Substitutions in a minibinder against a cytochrome c oxidase copper chaperone

The target, a cytochrome c oxidase copper chaperone from Basidiomycota: MGWLWTSTSRDSDSDRGSISSSDSATASIEKANKFVTPLNPQGIKPCCACPETKKPRDDCFLRNGPPEPGSRAEQACQELIAQHRQCMANLGFTI

The starting binder, 68 residues with four helices: SSYTKAELFVALDRYPEEFLEIMKKNGADPKLVKAYQDWIDNGLDDYKLMQIFDEISEFINKVVARLS

Backbone model:
Amino acid sequence: MGWLWTSTSRDSDSDRGSISSSDSATASIEKANKFVTPLNPQGIKPCCACPETKKPRDDCFLRNGPPEPGSRAEQACQELIAQHRQCMANLGFTI
Amino acid sequence: SSYTKAELFVALDRYPEEFLEIMKKNGADPKLVKAYQDWIDNGLDDYKLMQIFDEISEFINKVVARLS
């Protein structure tokens, strides 16, 4: 089930030097990523933002299927989708 | 070693850069790669992922089949 992307994630985590040049620009524009905005000053990636709302939504999809329009998941998970969408909107993400 | 559509959707949403690399390395249609990259860049709009999800799912199934 998860072996394909789990192996890829593990493969890409080759240790050493991961923090190299993080300080070289002394907090210059190279530190800022494309996700840094006034609502998201820490530059949190959308895939990782709002974990407290994302996990319950994801669990609901796992029980009910993906959120296709008109699907069981769209109906059964609607409150959880709305809660995650609101948390992401607070960070400036329209999902 | 099989997966549901929901598991794939959650994985695509959770590990988007990893799946982008898988698609590139395994010869996915460049238009599909661009659509997925655009989805990543535009903040993970669920509706837009669902528009390309069947194509991604078909491609990932072919990759998994080759590895098994």

All structures and binding changes described here were predicted by a computational model, not observed. The binder's first helix lay against target Asp58, Phe61 and Leu62 and, with the fourth helix, met the loop carrying target Pro66, Pro67 and Glu68. Binder Ala11, Tyr15 and Phe19 gathered around target Trp5, while binder Asp13 formed salt bridges with target Lys54 and Arg57. Every substitution was made in the binder, and the starting design served as the first running best.

Variant 1. Alanine 6 and phenylalanine 9 both went to leucine, and glutamate 18 to aspartate. In the first helix, Ala6 had touched target Leu62 and Gly65, and Phe9 target Phe61, Pro66 and Pro67; Glu18 had no stable partner. The modelled interaction got weaker. The binder shifted and Leu9 made no lasting contact, suggesting that leucine could not cover the surface the aromatic ring had.

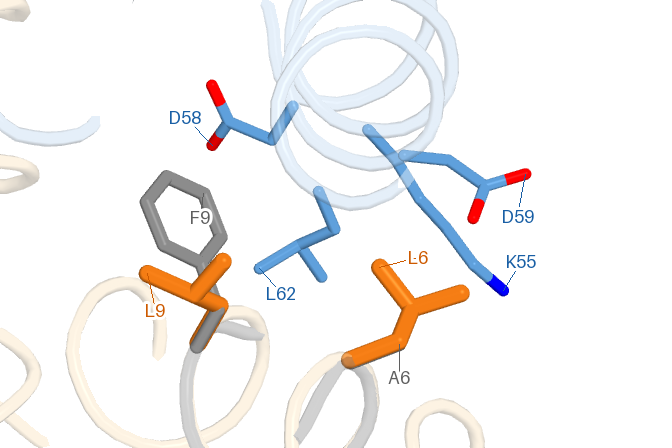
Alanine 6 and phenylalanine 9 to leucine, overlaid near target Asp58 and Leu62, with old side chains gray, new ones orange and target residues blue. In every panel, a dashed line is a polar contact in that particular model; the discussion ignores those that don't recur across predictions.

Variant 2. Lysine 5 went to aspartate, alanine 6 and tyrosine 15 to tryptophan, and leucine 44 to lysine. Their respective target partners had been Pro66, Leu62 and Gly65, Trp5, and Pro46 and Cys47. This scored far below the running best. No reliable binding mode emerged; crowding at position 6, or repulsion between Asp5 and target Glu68, may have contributed.

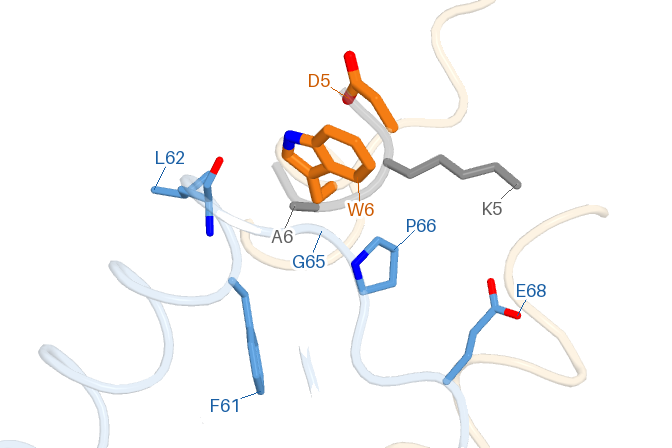
Alanine 6 to tryptophan and lysine 5 to aspartate, with target Leu62, Pro66 and Glu68.

Variant 3. The substitutions were glutamate 7 to lysine, valine 10 to asparagine, and alanine 11 and asparagine 42 to aspartate. Glu7 and Val10 had shared target Leu62, Val10 also met target Asp58, Ala11 lay on target Trp5, and Asn42 grazed target Thr94. The modelled interaction became much weaker, and the binder could not be placed confidently. Putting polar groups at two nonpolar contacts was a plausible cause.

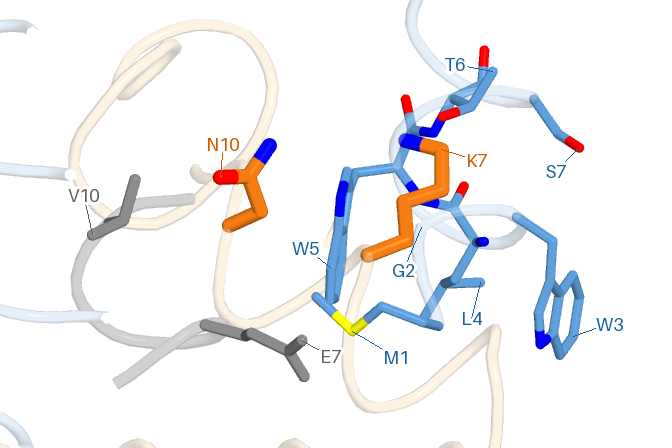
Valine 10 to asparagine and glutamate 7 to lysine, laid onto the earlier pose, with target Met1 through Ser7.

Variant 4. Arginine 14 and isoleucine 22 went to valine, and isoleucine 60 to alanine. Only Arg14 had held a steady contact, a salt bridge to target Asp58. The variant scored below the running best. Val14 merely brushed target Lys54 and Asp58, and the shifted binder picked up target Met1 and Trp3, apparently too little to offset the lost bridge or the trimmed isoleucines.

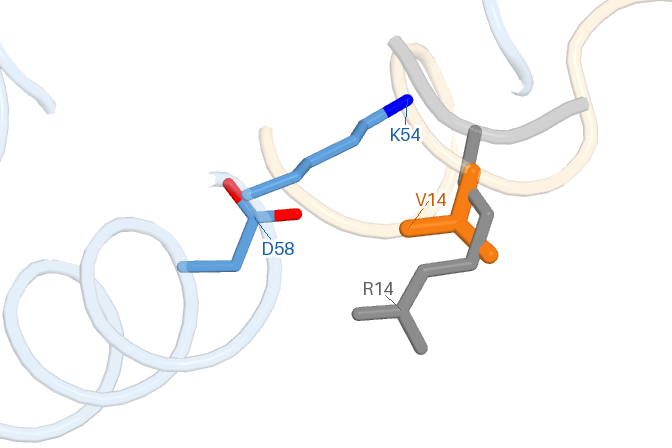
Arginine 14 to valine, with target Lys54 and Asp58.

Variant 5. Alanine 6 went to leucine, glutamate 18 to glutamine, isoleucine 22 to serine, and leucine 44 to isoleucine. Ala6 had sat against target Leu62 and Gly65, and Leu44 against target Pro46 and Cys47; the others lacked stable partners. The result scored far below the running best, with no dependable placement. Every enlargement of Ala6 had now accompanied a loss, hinting at limited room there.

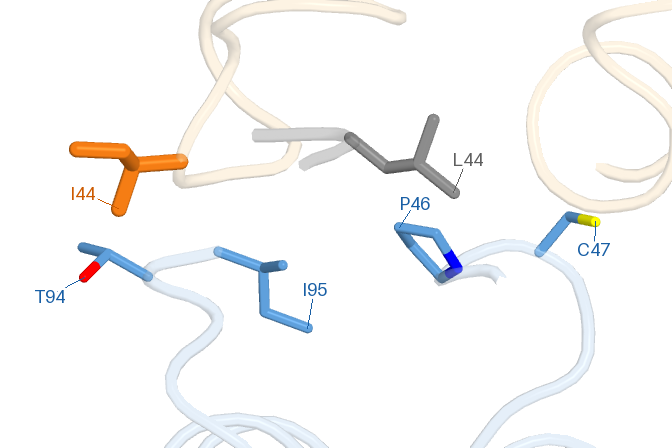
Leucine 44 to isoleucine, laid onto the earlier pose, with target Pro46, Cys47 and Ile95.

Variant 6. Tyrosine 3, on a loop grazing target Met1, went to phenylalanine, and asparagine 61, with no steady contact, to glutamine. The modelled interaction was essentially unchanged, and the starting design was kept. Neither new residue engaged the target, which probably explains the indifference.

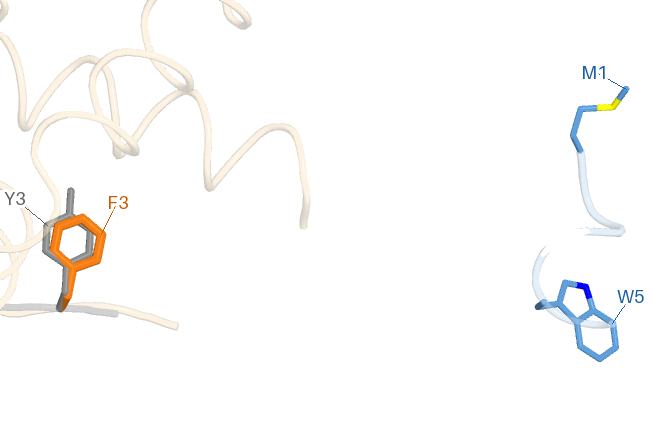
Tyrosine 3 to phenylalanine, with target Met1 and Trp5.

Variant 7. Valine 10 to arginine came with isoleucine 60 to tyrosine. Val10 had rested on target Asp58 and Leu62, whereas Ile60 had no regular partner. This pair scored far below the running best and left the binding mode uncertain. Arginine may have been too long and polar for valine's place despite the nearby acid, though Tyr60 could also have disturbed the binder's fold.

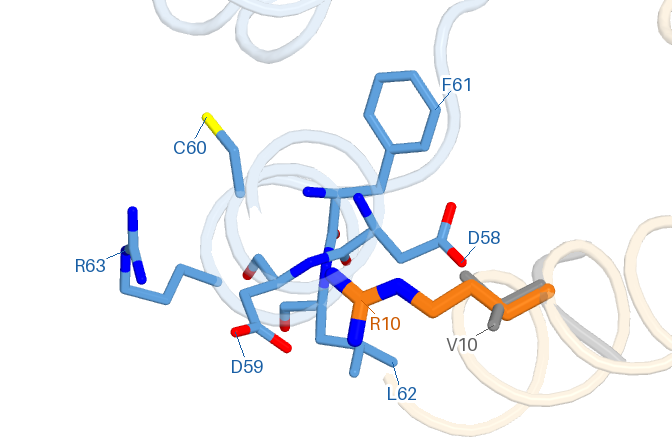
Valine 10 to arginine, laid onto the earlier pose, with target Asp58, Phe61 and Leu62.

Variant 8. Lysine 5 went to arginine, and aspartate 46, in the fourth helix, to tyrosine. Lys5 had leaned on target Pro66, and Asp46 had formed a salt bridge with target Arg57. The modelled interaction got much stronger, making this the running best. Arg5 kept the proline contact and added a salt bridge to target Glu68. Tyr46 packed against target Pro67 and Ile81 and hydrogen-bonded to target Glu74. Both the new charge pair and the newly covered nonpolar surface probably helped, but their shares could not be separated.

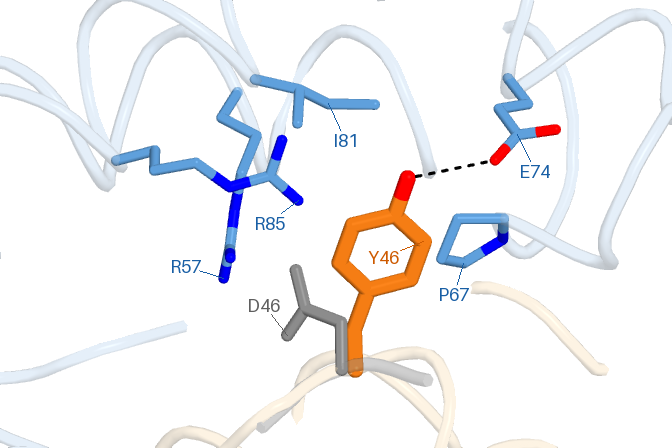
Aspartate 46 to tyrosine, with target Arg57, Pro67, Glu74 and Ile81.

Variant 9. Arginine 14 went to glutamine, tyrosine 46 to isoleucine, and glutamate 58 to arginine. Arg14 had paired with target Asp58, Tyr46 had met target Pro67, Glu74 and Ile81, and Glu58 had no steady contact. The variant scored above the running best and replaced it. Ile46 kept the nonpolar packing without the hydrogen bond, suggesting that tyrosine's hydroxyl was dispensable. Gln14 hydrogen-bonded to target Lys54, Val10 gained target Phe61, and Arg58 remained unengaged.

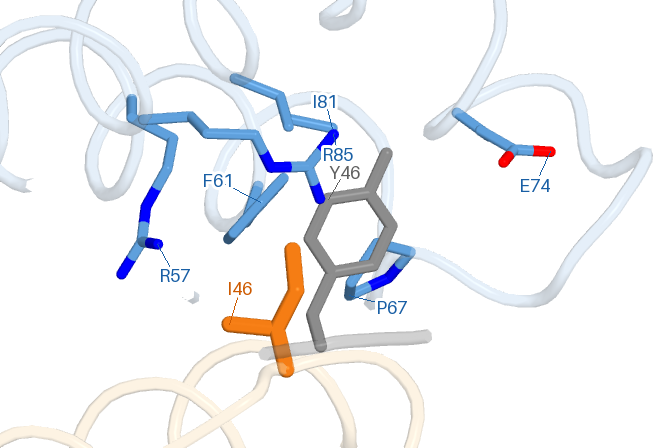
Tyrosine 46 to isoleucine, with target Pro67, Glu74 and Ile81.

Variant 10. Arginine 5 went to lysine, phenylalanine 9 to tyrosine, leucine 44 to threonine, and valine 64 to leucine. On the target, Arg5 had engaged Pro66 and Glu68, Phe9 the Phe61–Pro66–Pro67 patch, Leu44 both Pro46 and Cys47, and Val64 the side of Leu4. The modelled interaction weakened. Tyr9 preserved the ring's contacts, so the cost may have lain in the lost bridge to target Glu68 or reduced packing on target Cys47, Leu4 and Trp5.

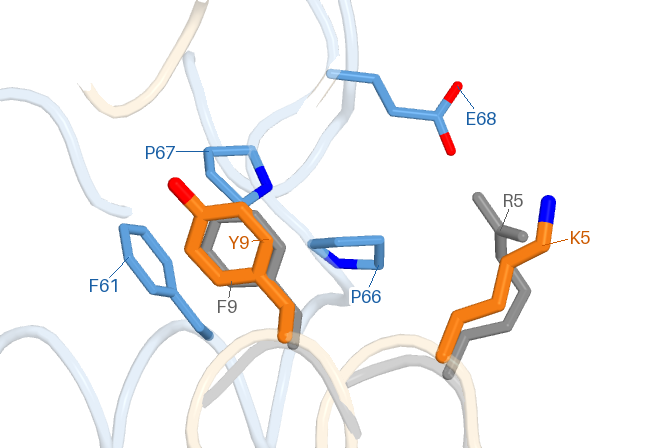
Phenylalanine 9 to tyrosine and arginine 5 to lysine, with target Phe61, Pro66, Pro67 and Glu68.

Variant 11. Tyrosine 3 went to arginine, glutamate 7 to tryptophan, and phenylalanine 9 and glutamine 14 to methionine. Tyr3 had skimmed target Gly2, Glu7 touched target Leu62, Phe9 covered target Phe61 and both loop prolines, and Gln14 bonded to target Lys54. It scored far below the running best. Trp7 and Met9 kept those partners, but Arg3 and Met14 made only glancing contacts. The binder shifted, drawing Ala11 and Phe19 off target Trp5 and Val10 off target Phe61, a likely source of the loss.

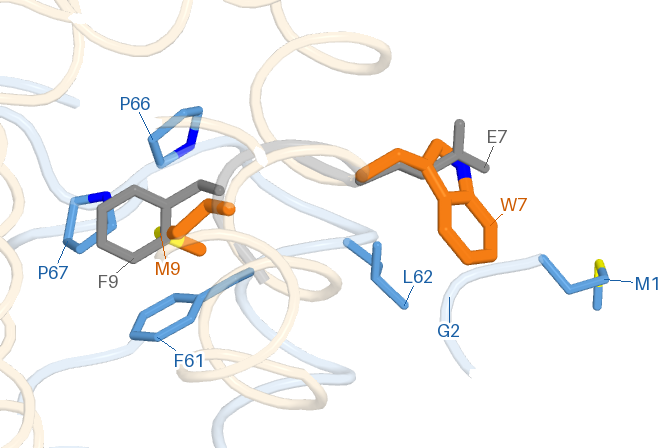
Phenylalanine 9 to methionine and glutamate 7 to tryptophan, with target Phe61, Leu62, Pro66 and Pro67.

Variant 12. In the second helix, glutamate 17 went to aspartate and phenylalanine 19 to alanine. Glu17 had by now only brushed target Lys45, while Phe19 lay on target Trp5. A weaker modelled interaction followed, even though Asp17 formed a salt bridge with that lysine. Ala19 still reached the tryptophan, but a methyl group presumably buried less of it than a ring.

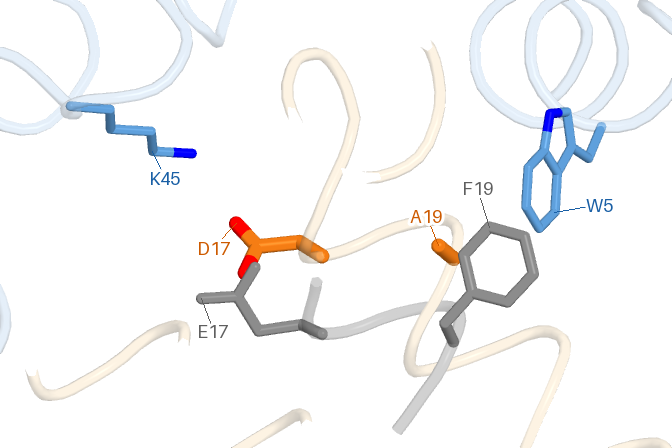
Phenylalanine 19 to alanine and glutamate 17 to aspartate, with target Trp5 and Lys45.

Variant 13. Serine 2 went to leucine, glutamate 17 to aspartate, and aspartate 45 to glycine. Ser2 had shared a backbone hydrogen bond with target Gly2, Glu17 grazed target Lys45, and Asp45 rested on target Ile95. The combination scored below the running best. The binder docked differently, Leu2 lost contact, and Gly45 only skimmed target Arg57. Asp17 again bridged to target Lys45, apparently without compensating.

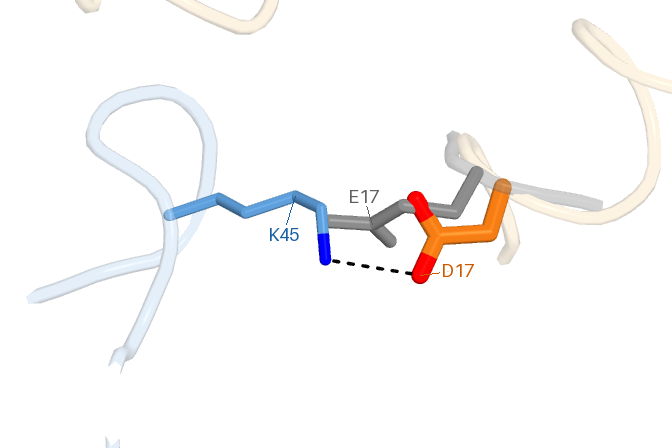
Glutamate 17 to aspartate, overlaid beside target Lys45.

Variant 14. Arginine 5 went to lysine, tyrosine 15 to glutamate, isoleucine 46 to asparagine, and leucine 67 to glutamine. Arg5 had held target Pro66 and Glu68, Tyr15 target Trp5, and Ile46 target Pro67 and Ile81; Leu67 had no stable partner. The modelled interaction got far weaker, with no trustworthy docking. Polar residues at 15 and 46 probably suited those hydrophobic patches poorly.

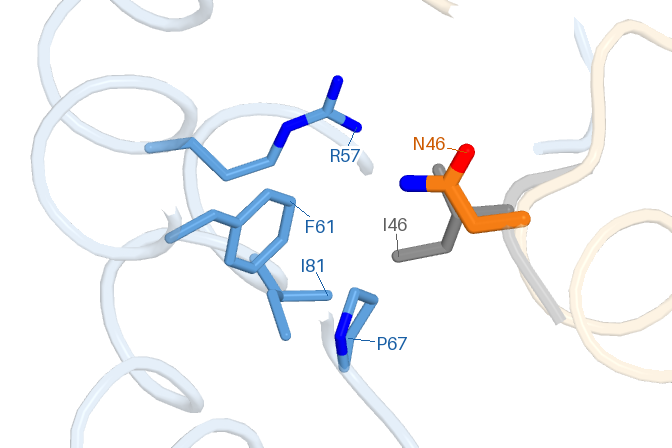
Isoleucine 46 to asparagine, laid onto the earlier pose, with target Phe61, Pro67 and Ile81.

Variant 15. Phenylalanine 19, which had lain against target Trp5, went to methionine, and isoleucine 22, without a steady contact, to tyrosine. The variant scored far below the running best. Tyr22 reached target Leu4, but Met19 left the tryptophan, Val10 lost target Phe61, and Gln14 lost its bond to target Lys54. Together with variant 12, this suggested that the ring at 19 helped seat the binder.

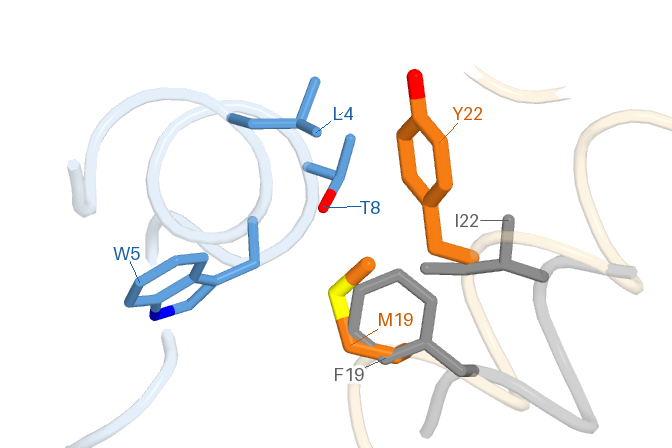
Isoleucine 22 to tyrosine and phenylalanine 19 to methionine, with target Leu4 and Trp5.

Variant 16. Arginine 5 went to lysine, alanine 11 to leucine, phenylalanine 19 to tyrosine, and methionine 50 to glutamine. Ala11 and Phe19 had touched target Trp5, and Arg5 and Met50 the target's Pro66–Glu68 loop. The modelled interaction weakened sharply. Neither Leu11 nor Tyr19 held the tryptophan, perhaps because the added bulk did not fit. Lys5 lacked the bridge to target Glu68 and Gln50 lost target Pro66, although binder Tyr47 gained target Pro69.

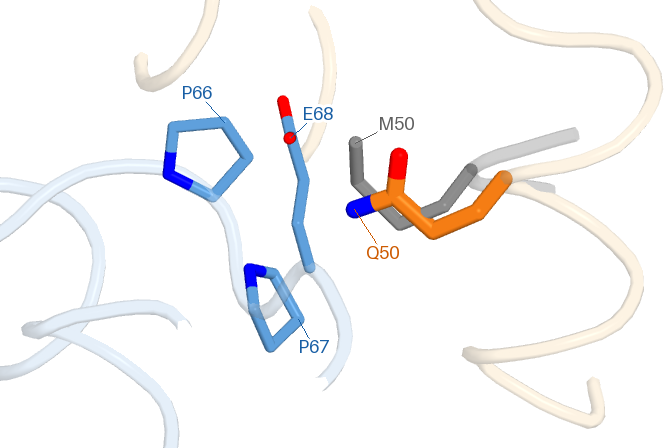
Methionine 50 to glutamine, with target Pro66, Pro67 and Glu68.

Variant 17. Glutamine 14 went to arginine, leucine 44 to methionine, glutamine 51 to aspartate, and valine 64 to alanine. Gln14 had bonded to target Lys54, Leu44 touched target Pro46 and Cys47, and Val64 met target Leu4; Gln51 was unengaged. This scored below the running best. Arg14 regained its bridge to target Asp58 and Met44 kept leucine's partners, but Ala64 lost target Leu4 and Ala11 lost target Trp5, which may have mattered more.

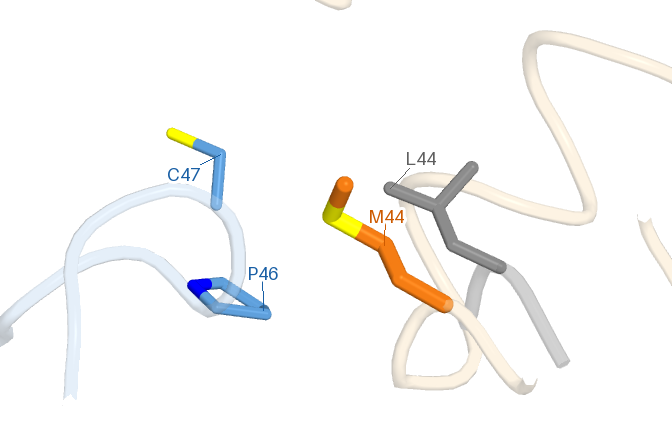
Leucine 44 to methionine, with target Pro46 and Cys47.

Variant 18. Serine 2 went to leucine, alanine 35 to lysine, and the loop residues leucine 44 and aspartate 45 to glycine. Ser2 had bonded to target Gly2, Leu44 touched target Pro46 and Cys47, and Asp45 met target Ile95; Ala35 had no partner. The modelled interaction got stronger, and this became the running best. The glycines only brushed target Ile95, and Leu2 and Lys35 made no lasting contact. Elsewhere, Tyr3 gained target Trp5 and Ile46 gained target Phe61, while Met50 lost target Pro66. A more flexible loop may have let the fourth helix settle, though the substituted residues' own contacts did not explain the gain.

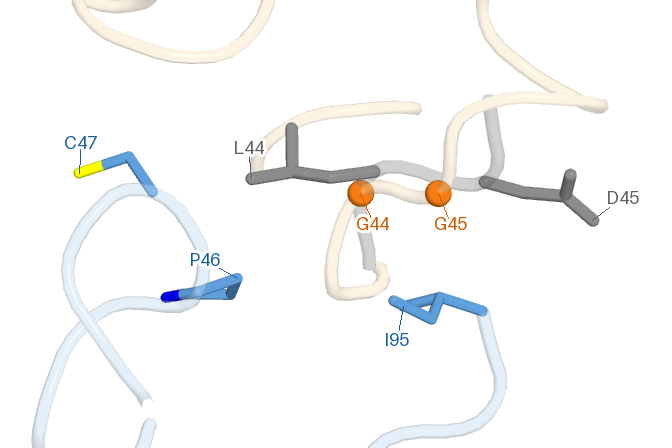
Leucine 44 and aspartate 45 to glycine, with target Pro46, Cys47 and Ile95.

The overall best was variant 18, which built on variants 8 and 9 and scored far above the start, with a confidently predicted interface: SLYTRAELFVALDQYPEEFLEIMKKNGADPKLVKKYQDWIDNGGGIYKLMQIFDEISRFINKVVARLS

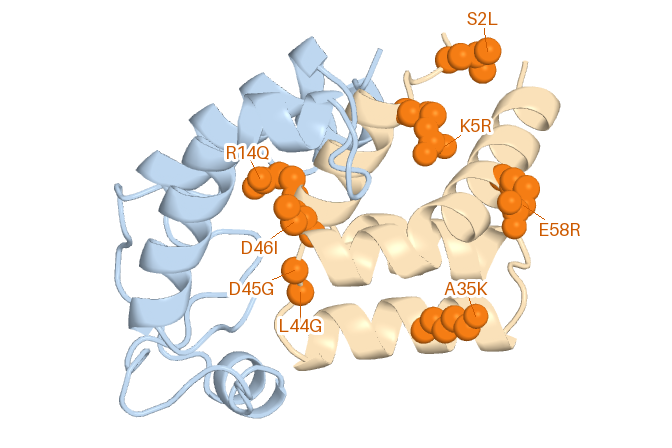
The final complex, with the target pale blue, the binder pale orange and side chains that differ from the start as orange spheres.

The predictions favored a binder that covered two hydrophobic regions, although substitutions always came in groups, so preferences at single positions remain inferences. Around target Phe61, Leu62, Pro66, Pro67 and Ile81, they favored a small Ala6, an aromatic Phe9, a compact nonpolar Val10, and hydrophobic residues at 46 and 50. Around target Trp5, they favored a small Ala11 among the rings of Tyr3, Tyr15 and Phe19. The favored polar contacts joined Arg5 to target Glu68, Gln14 to target Lys54, and the never-varied Asp13 to target Lys54 and Arg57. Glycines at 44 and 45 were acceptable together.

The changes to avoid, by these predictions, were extra bulk at 6 or 11, small polar or charged residues at 10, 11, 15 or 46, and replacement of Phe9 or Phe19. An added salt bridge did not rescue the modelled interaction in variants that gave up packing on target Trp5.